Designing an antibody Fv against bacterial ATP synthase subunit epsilon

How can a binder cover exposed hydrocarbon side chains when charged groups sit right beside them? That is the problem posed by this site on the epsilon subunit of bacterial F0F1 ATP synthase. Nothing here is measured: all structures and binding effects are computational predictions.

Target: MKTRVLTIYEKLFEGEAKEVILPGCDGEVCVLDFHQPFLYRLRSGYVKLRTASSAMPGQERNIFIKDGVAALQDNSLDILVEG

Starting Fv: VH: QVQLQQSGPGLVKPSGTLSLTCAVSGASVSSSYSNSWVRQSPGRGLEWIGGIYSGGITKYSPSLKSRVTMSVDQPKNQFSLHLTSVTAADTAVYYCARLGLLRSYWGQGTLVTVSS VL: DIQLTQSPSSLSVSVGDRVTITCRASQAIGIWLAWYQQKPGKAPKLLLYAAAFLASGVPSRFSGSGSGTDFTLTISSLQPEDFATYYCQHRSADNFFGGGTKVEIK

The predicted pose of the binder on its target:
């Protein structure tokens, strides 16, 4: 799925991701391709991304956030963060 | 707790320069927030003037861009607005604000009057 | 740059009424929209962020919806303290405001 991790003025990540793990307020949420649309409030923790081109060890991205919101629609995931 | 305290003169002569400072406590001025200025005059709603971001990147409203400069004083944990060549149309209440995607923090507001 | 058009510009309403305010963006902005309440002599207060999430301490009678270009702020049952001016704002590197909606007692 097309994935962006954004602050108010910069993109912390932009690319295709096979798997994204979100620090949801109700626990970790795993998002795979063609997941149903959602809008989630996030808590402090790590956004964990595995890209299609990151089959190699150490290519997983972990981004710490203090707070955020994740929106998925039409297989596009936007993660709006502070931190 | 994050607090914003504004300072600067409330009266500016026509063709002069409006200068305001916002002191930040409870957070670093160089965080991921937009350090913004917003004004409000009669007959006009809230008008975003511009913001200064980490790394010194600035964005200014197109209508004011030719007259606006913003800066950060990192040792003092402050950010500032300078608006040149002011006229009576620049009379407004000026707010500093720290704008994130999820939160905002606002100063108390300063009425600046442009008058001879 | 992105223009935000609010409607209506003013409302004359009674306590207990359902209030609906709209904001239209000149191009798609996803969910990057905030709503503010402002009372005379006060700084704006953030009500909603990311189109639909309540800011801390905001009562549940306030709600928001929309994505893309069309956004709505709803007050389900207006209270006396809700008479104010409401603004939408695009929250990005350019933080432009809508023109405002004044909610007045009828």
């Amino acid at each position: 799925m097309k994935t962006r991790v954004l602050t108010i003025y910069e993109k912390l990540f932009e690319g295709e991701a096979k798997e994204v793990i979100l620090p949801g307020c109700d626990g970790e949420v795993c998002v795979l391709d063609f997941h149903q649309p959602f809008l989630y409030r996030l808590r402090s923790g790590y956004v964990k991304l595995r890209t299609a081109s990151s089959a190699m060890p150490g290519q997983e991205r972990n981004i710490f956030i203090k707070d955020g919101v994740a929106a998925l629609q039409d297989n596009s995931l936007d993660i709006l963060v502070e931190g | 707790q994050v607090q914003l305290q504004q300072s600067g003169p409330g009266l500016v002569k026509p063709s002069g320069t409006l200068s305001l400072t916002c002191a930040v406590s409870g957070a670093s001025v160089s965080s991921s927030y937009s350090n913004s200025w917003v004004r409000q005059s009669p007959g006009r709603g809230l008008e975003w003037i511009g913001g200064i971001y980490s790394g010194g990147i600035t964005k200014y409203s197109p209508s004011l861009k030719s007259r606006v400069t913003m800066s950060v004083d990192q040792p003092k944990n402050q950010f500032s607005l300078h608006l040149t060549s002011v006229t009576a149309a620049d009379t407004a209440v000026y707010y500093c604000a720290r704008l994130g995607l999820l939160r905002s923090y606002w100063g108390q507001g300063t009425l600046v009057t442009v008058s001879s | 740059d992105i223009q935000l058009t609010q409607s209506p510009s003013s409302l004359s309403v009674s306590v207990g009424d359902r209030v609906t305010i709209t904001c239209r963006a000149s191009q798609a902005i996803g969910i990057w929209l905030a709503w503010y309440q402002q009372k005379p002599g006060k700084a704006p207060k953030l009500l909603l962020y990311a189109a639909a999430f309540l800011a801390s301490g905001v009562p549940s009678r306030f709600s928001g919806s929309g994505s893309g270009t069309d956004f709505t702020l709803t007050i389900s049952s207006l209270q006396p303290e809700d008479f104010a001016t409401y603004y939408c704002q695009h929250r990005s590197a350019d933080n432009f405001f809508g023109g405002g909606t004044k909610v007045e007692i009828k």

H: and L: mark the binder's heavy and light chains, each numbered sequentially rather than by an antibody scheme. Unprefixed residues belong to the target.

Initially, H:Leu101 and H:Leu102 of CDR-H3 lie against the target's strands and the loop carrying Ile8, while H:Arg103 forms salt bridges with Asp67 and Glu82. Each mutant is built from, and compared with, the best design so far, and is carried forward only if it improves on it.

Suppose someone swapped in H:p.Leu102Arg, L:p.Ile31Trp and L:p.Phe53Glu. Would that be an upgrade for binding?

Result: No, a large predicted downgrade. The mutant cannot be placed reliably on the target. Charges replace H:Leu102 and L:Phe53, which both covered Val69, and a bulky ring replaces L:Ile31 beside Leu80. Lost nonpolar contact is a plausible cause, but no substitution can be singled out.

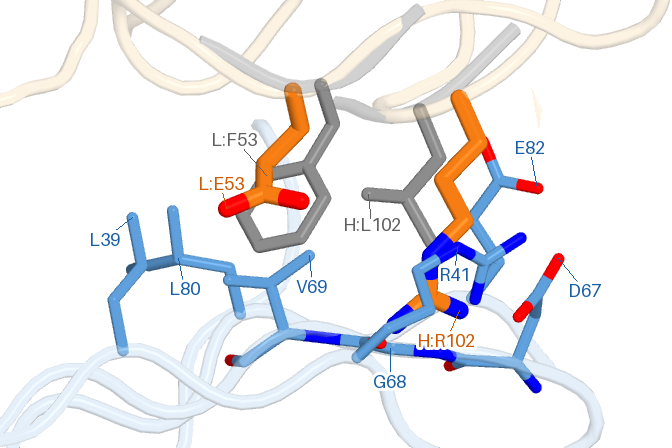
H:p.Leu102Arg and L:p.Phe53Glu laid onto the earlier pose near Arg41, Asp67 and Val69, with old side chains gray, new ones orange and target residues blue. Only one of the repeated predictions is pictured each time, with dashes for its possible hydrogen bonds; only those that persist from model to model count as bonds in the text.

Does the mutant with H:p.Ser54Tyr and H:p.Leu101Gln represent an improvement in binding?

Result: No; predicted binding is neither better nor worse. H:Gln101 keeps leucine's contacts with Thr7, Ile8 and Leu80 and hydrogen-bonds to the backbone of Leu6 and Thr7, which may just repay the cost of burying an amide. In CDR-H2, serine grazed Tyr9, but H:Tyr54 finds no lasting partner.

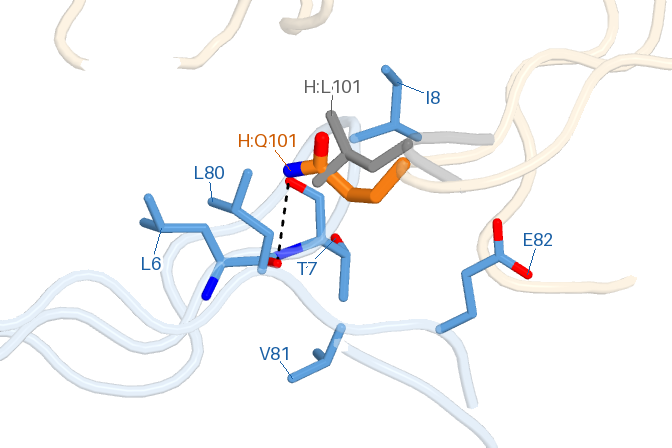
H:p.Leu101Gln with Leu6, Thr7, Ile8 and Leu80.

Suppose H:p.Leu101Ile, H:p.Leu102Asn and L:p.Ala93Phe were present. Would this Fv become a poorer binder?

Result: No, it is predicted to be about as good as before. H:Ile101 moves from Thr7 and Ile8 toward Val81 and Glu82, and H:Asn102 trades leucine's packing for a hydrogen bond to Asp67. In CDR-L3, L:Phe93 loses alanine's backbone bond to Ile8 but spreads over Leu6, Tyr9, Glu10 and Lys11, perhaps offsetting the losses.

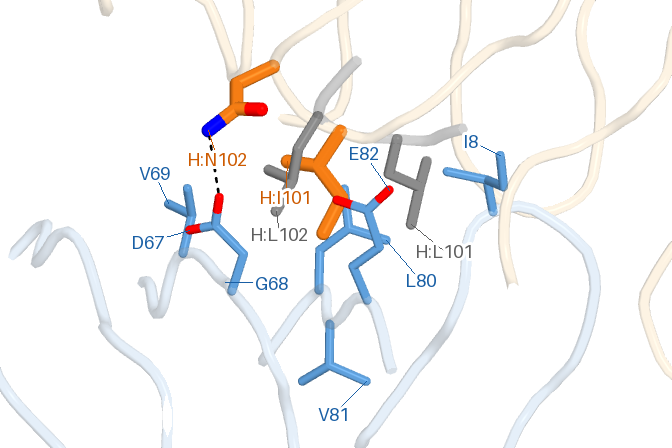
H:p.Leu101Ile and H:p.Leu102Asn with Asp67, Leu80, Val81 and Glu82.

How is the thermodynamic favourability of binding affected by H:p.Ser54Pro and L:p.Asn95Gly?

Result: It is predicted to go up, and both substitutions are kept. H:Pro54 rests against Tyr9, which serine only brushed, and proline's ring suits an aromatic face. L:Gly95 gives up a faint contact with Ile8. Nearby, L:Trp32 takes over Thr7 and Ile8 from H:Leu101, so the gain may be partly indirect.

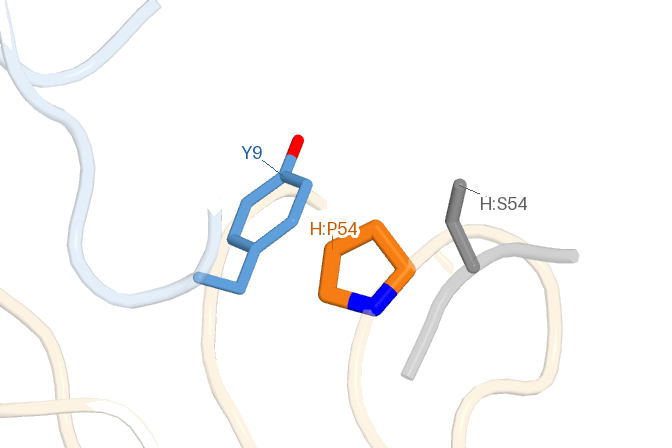
H:p.Ser54Pro beside Tyr9.

Assuming a mutant with H:p.Leu102Phe and L:p.Trp32Leu were built, would it beat the best design so far?

Result: Most likely yes, by the prediction, and both are carried forward. Leucine at H:102 had settled against Arg41, Asp67 and Glu82; phenylalanine covers Asp67 through Val69 and Leu80 through Glu82. In CDR-L1, the smaller L:Leu32 keeps only Leu80, while H:Leu101 regains Thr7 and Ile8. Either the broader ring or the freed space could be responsible.

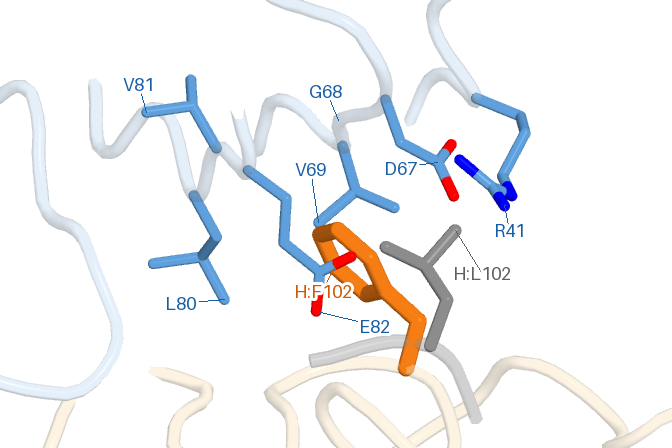
H:p.Leu102Phe with Asp67, Gly68, Val69, Leu80 and Glu82.

Do H:p.Ile57Val and H:p.Phe102Asp improve complementarity at the interface?

Result: No, predicted binding worsens sharply. H:Asp102 forms a salt bridge with Arg41, but it sits near the like charge of Asp67 and abandons the ring's packing. The new ion pair apparently cannot cover those costs. The shorter H:Val57 also loses isoleucine's contact with Tyr9.

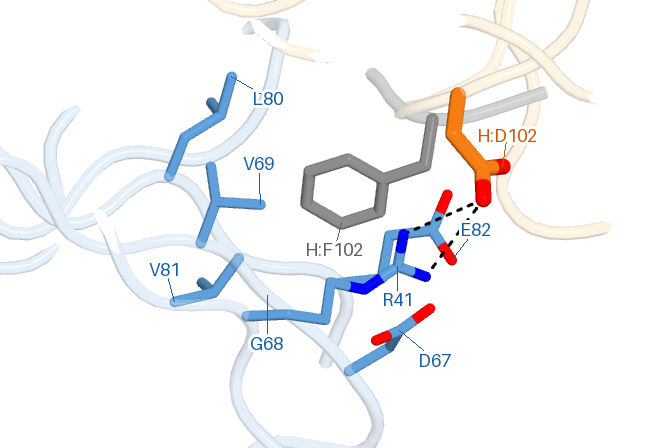
H:p.Phe102Asp with Arg41, Asp67 and Val69.

Suppose someone introduced H:p.Tyr53Phe, H:p.Leu99Ile and L:p.Ile31Phe. Would that be an upgrade?

Result: No, the prediction is more of a wash. H:Phe53 still meets Ile8 and Tyr9, suggesting that the hydroxyl is dispensable. H:Ile99, like leucine, only skims Ile8. L:Phe31 keeps Ala71 and exchanges Leu80 for Leu39, one nonpolar partner for another.

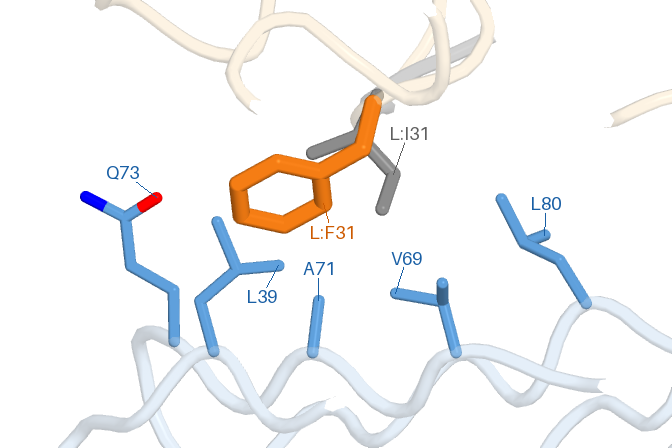
L:p.Ile31Phe with Leu39, Ala71 and Leu80.

Does the mutant with L:p.Ser92Met and L:p.Ala93Phe represent an improvement?

Result: No; computed binding stays about level. L:Met92 reaches Leu6, Ile8 and Glu10, where serine hardly met Ile8. L:Phe93 keeps the backbone bond to Ile8 and adds Tyr9 and Glu10. H:Ile57 loses Tyr9, but the contacts do not clearly explain why the added surface earns nothing.

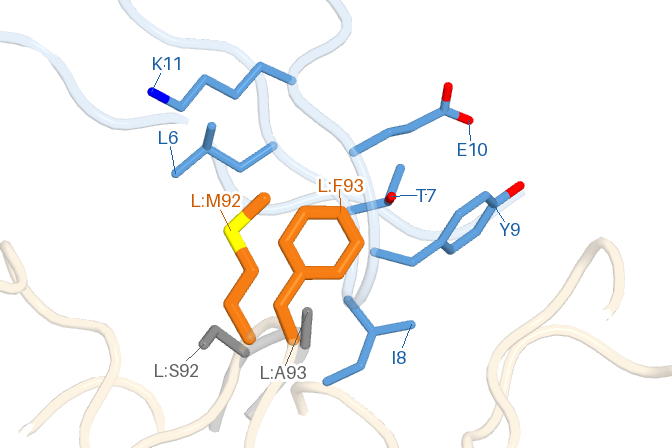
L:p.Ser92Met and L:p.Ala93Phe along the stretch from Leu6 to Lys11.

Suppose H:p.Phe102Tyr and L:p.Ala93Leu were present. Would the Fv become a poorer binder?

Result: Yes, a far poorer one in the prediction. H:Tyr102 hydrogen-bonds to Asp67 but leaves the rest of phenylalanine's patch, so the added hydroxyl may not fit the old position. L:Leu93 touches Tyr9 but loses the backbone bond to Ile8, and may share the blame.

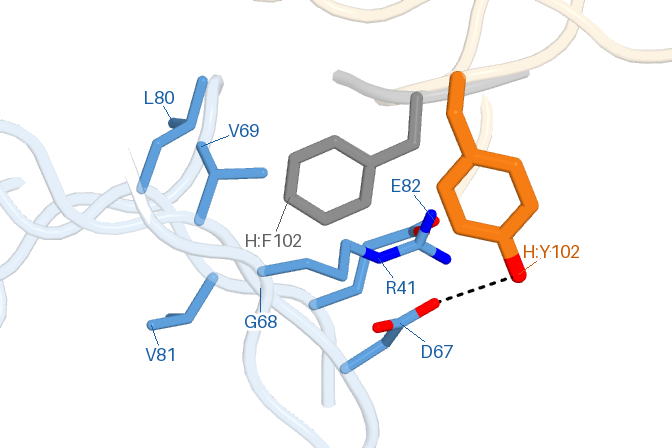
H:p.Phe102Tyr with Asp67, Val69 and Leu80.

How is the favourability of binding affected by H:p.Ile57Leu, H:p.Phe102Ile and L:p.Arg91Phe?

Result: It is predicted to go down. H:Ile102 retains only Gly68 and Glu82, hinting that shape matters as well as hydrophobicity, since isoleucine branches close to the backbone. H:Leu57 slips off Tyr9. L:Phe91 meets Ile8 more fully than arginine did, but L:Ala93 loses its backbone bond there.

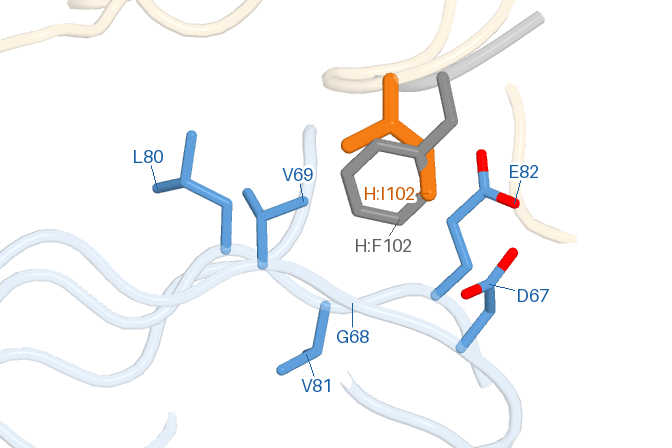
H:p.Phe102Ile with Gly68, Val69 and Glu82.

Would a mutant with H:p.Ser32Gly, H:p.Tyr53Leu, H:p.Leu99Phe and H:p.Phe102Leu beat the best design so far?

Result: Most likely yes, as modelled, and all four are adopted. H:Leu102 covers less than phenylalanine, but holds Asp67 through Val69 and hydrogen-bonds to Glu82 through its backbone. H:Tyr33 regains a hydrogen bond to Glu82, and H:Leu101 reaches Leu6. H:Leu53 keeps Tyr9 and releases Ile8, while H:Gly32 and H:Phe99 remain marginal contacts. CDR-H3 may be better seated, though leucine's return cannot take sole credit.

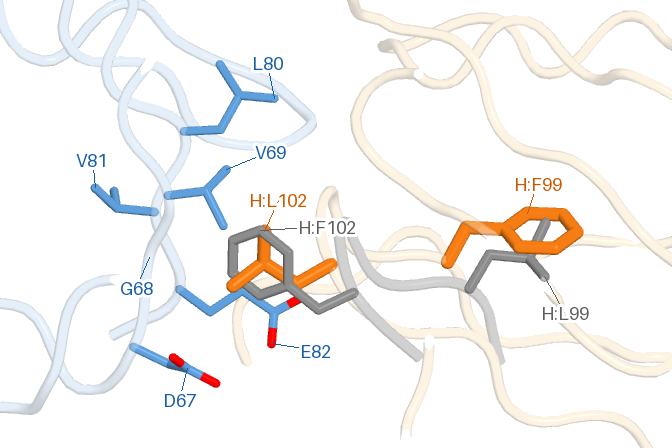
H:p.Phe102Leu and H:p.Leu99Phe, with Asp67, Val69 and Glu82.

Do H:p.Pro54Val, H:p.Leu102Lys and L:p.Ser92Glu improve complementarity?

Result: No, modelled binding worsens greatly. The Fv shifts on the target. H:Lys102 pairs with Asp67 but leaves Gly68, Val69 and Glu82, so a salt bridge again seems a poor substitute for packing. H:Val54 loses proline's contact with Tyr9, and L:Glu92, like serine, only grazes Ile8.

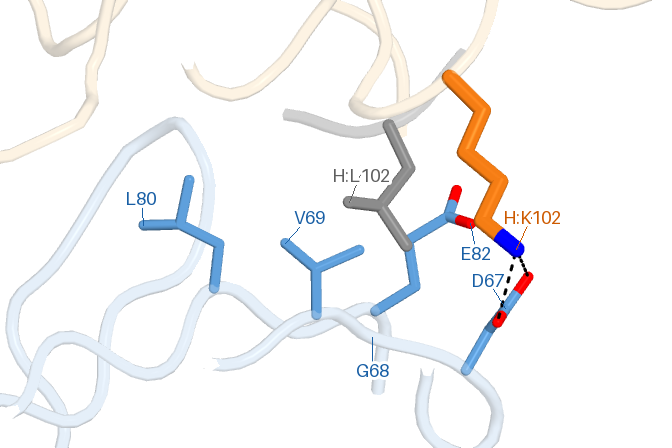
H:p.Leu102Lys with Asp67, Val69 and Glu82.

Suppose someone swapped in H:p.Leu101Ile and L:p.Leu32Phe. Would that be an upgrade?

Result: No, a predicted downgrade. H:Ile101 keeps Thr7, Ile8 and Leu80 and adds packing against Glu82, but gives up Leu6, which L:Phe32 now touches alongside Leu80. Isoleucine was tolerated in an earlier combination, and these modest contact changes leave the decline unexplained.

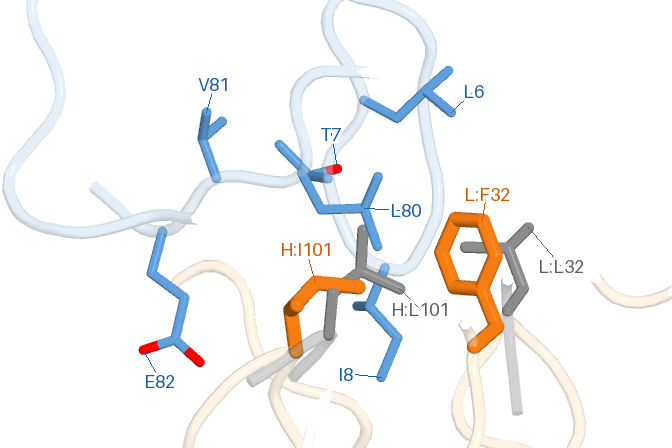
H:p.Leu101Ile and L:p.Leu32Phe with Leu6, Ile8 and Leu80.

Does the mutant with H:p.Phe99Leu, H:p.Arg103Tyr and L:p.Arg91Val represent an improvement?

Result: No; predicted binding is much the same. H:Tyr103 replaces arginine's salt bridges with hydrogen bonds to Arg41 and Asp67, and lies against Asp67 and Glu82. A neutral polar ring can apparently serve these mixed charges too, although H:Leu102 lets go of Glu82. H:99 and L:91 stay at the fringe of Ile8.

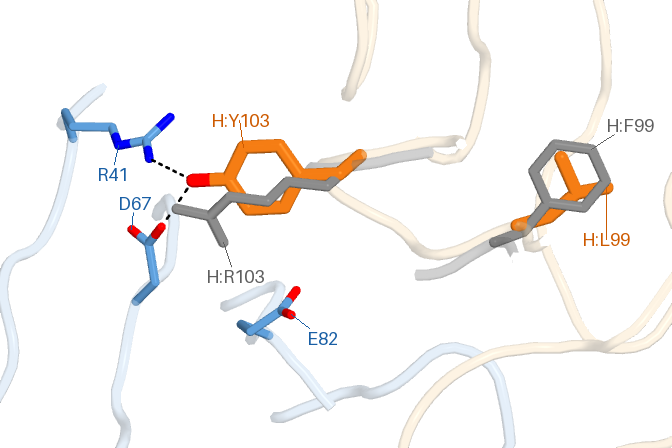
H:p.Arg103Tyr and H:p.Phe99Leu, with Arg41, Asp67 and Glu82.

Suppose H:p.Tyr33Phe and H:p.Gly100Phe were present. Would the Fv become a poorer binder?

Result: Yes, it is predicted to be much poorer. No dependable binding arrangement emerges. Phenylalanine at H:33, in CDR-H1, lacks the hydroxyl that bonded to Glu82. H:Gly100 lay close to Ile8 and Glu82, where a ring might crowd the interface or distort CDR-H3.

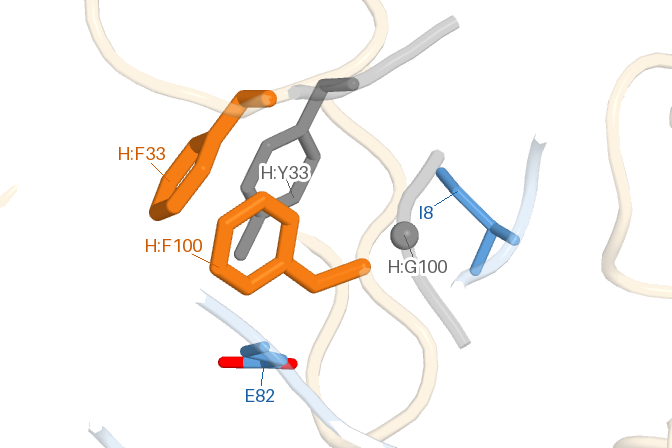
H:p.Tyr33Phe and H:p.Gly100Phe with Ile8 and Glu82.

How is the favourability of binding affected by H:p.Tyr33Phe, L:p.Ile31Val and L:p.Leu32Gln?

Result: It is predicted to go up, and all three are kept. H:Phe33 still rests against Glu82 without the hydrogen bond, which points to H:p.Gly100Phe as the previous mutant's likelier problem. L:Val31 adds Ala71 to its Leu80 contact, and L:Gln32 holds Leu80 as leucine did. L:Tyr49 and L:Ala50 gain packing against Arg41 and Val69 respectively, suggesting that the light chain settles closer.

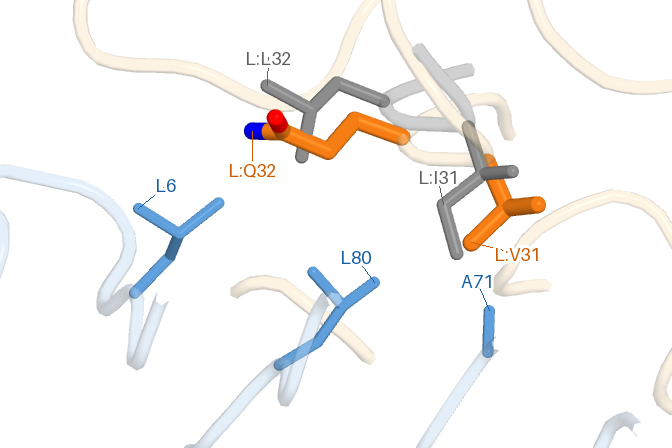
L:p.Ile31Val and L:p.Leu32Gln with Leu6, Ala71 and Leu80.

This mutant is the best design overall, with a confidently modelled interface and predicted binding far better than at the start.

Final Fv: VH: QVQLQQSGPGLVKPSGTLSLTCAVSGASVSSGFSNSWVRQSPGRGLEWIGGILPGGITKYSPSLKSRVTMSVDQPKNQFSLHLTSVTAADTAVYYCARFGLLRSYWGQGTLVTVSS VL: DIQLTQSPSSLSVSVGDRVTITCRASQAIGVQLAWYQQKPGKAPKLLLYAAAFLASGVPSRFSGSGSGTDFTLTISSLQPEDFATYYCQHRSADGFFGGGTKVEIK

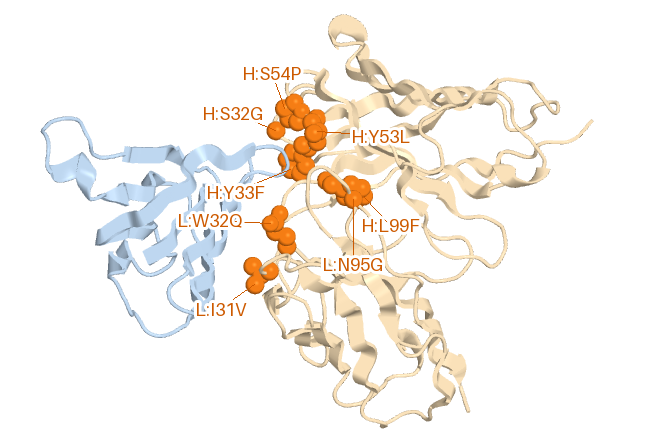
The final complex, with the target pale blue, the binder pale orange and side chains that differ from the start as orange spheres.

What does this target want from a binder? The predictions favor a nonpolar centre in CDR-H3: leucine at H:101 over Leu6 through Ile8 and Leu80, and leucine or phenylalanine at H:102 over Gly68 and Val69, with backbone hydrogen bonds to Glu82. Asp67 and Glu82 are served from H:103, by arginine or, comparably, tyrosine.

Around that centre, they favor proline at H:54 against Tyr9, an aromatic ring at H:33 against Glu82, and modest side chains at L:31 and L:32 beside Leu80. L:Phe53 over Leu39 through Arg41 and Val69, and the backbone bond from L:Ala93 to Ile8, persist in every improved design.

They argue against bulk at H:100 and, above all, a charge of either sign at H:102. Mutants with tyrosine or isoleucine there also fall behind, whereas one with asparagine holds level. Because every substitution came with others, these preferences are inferences from combinations.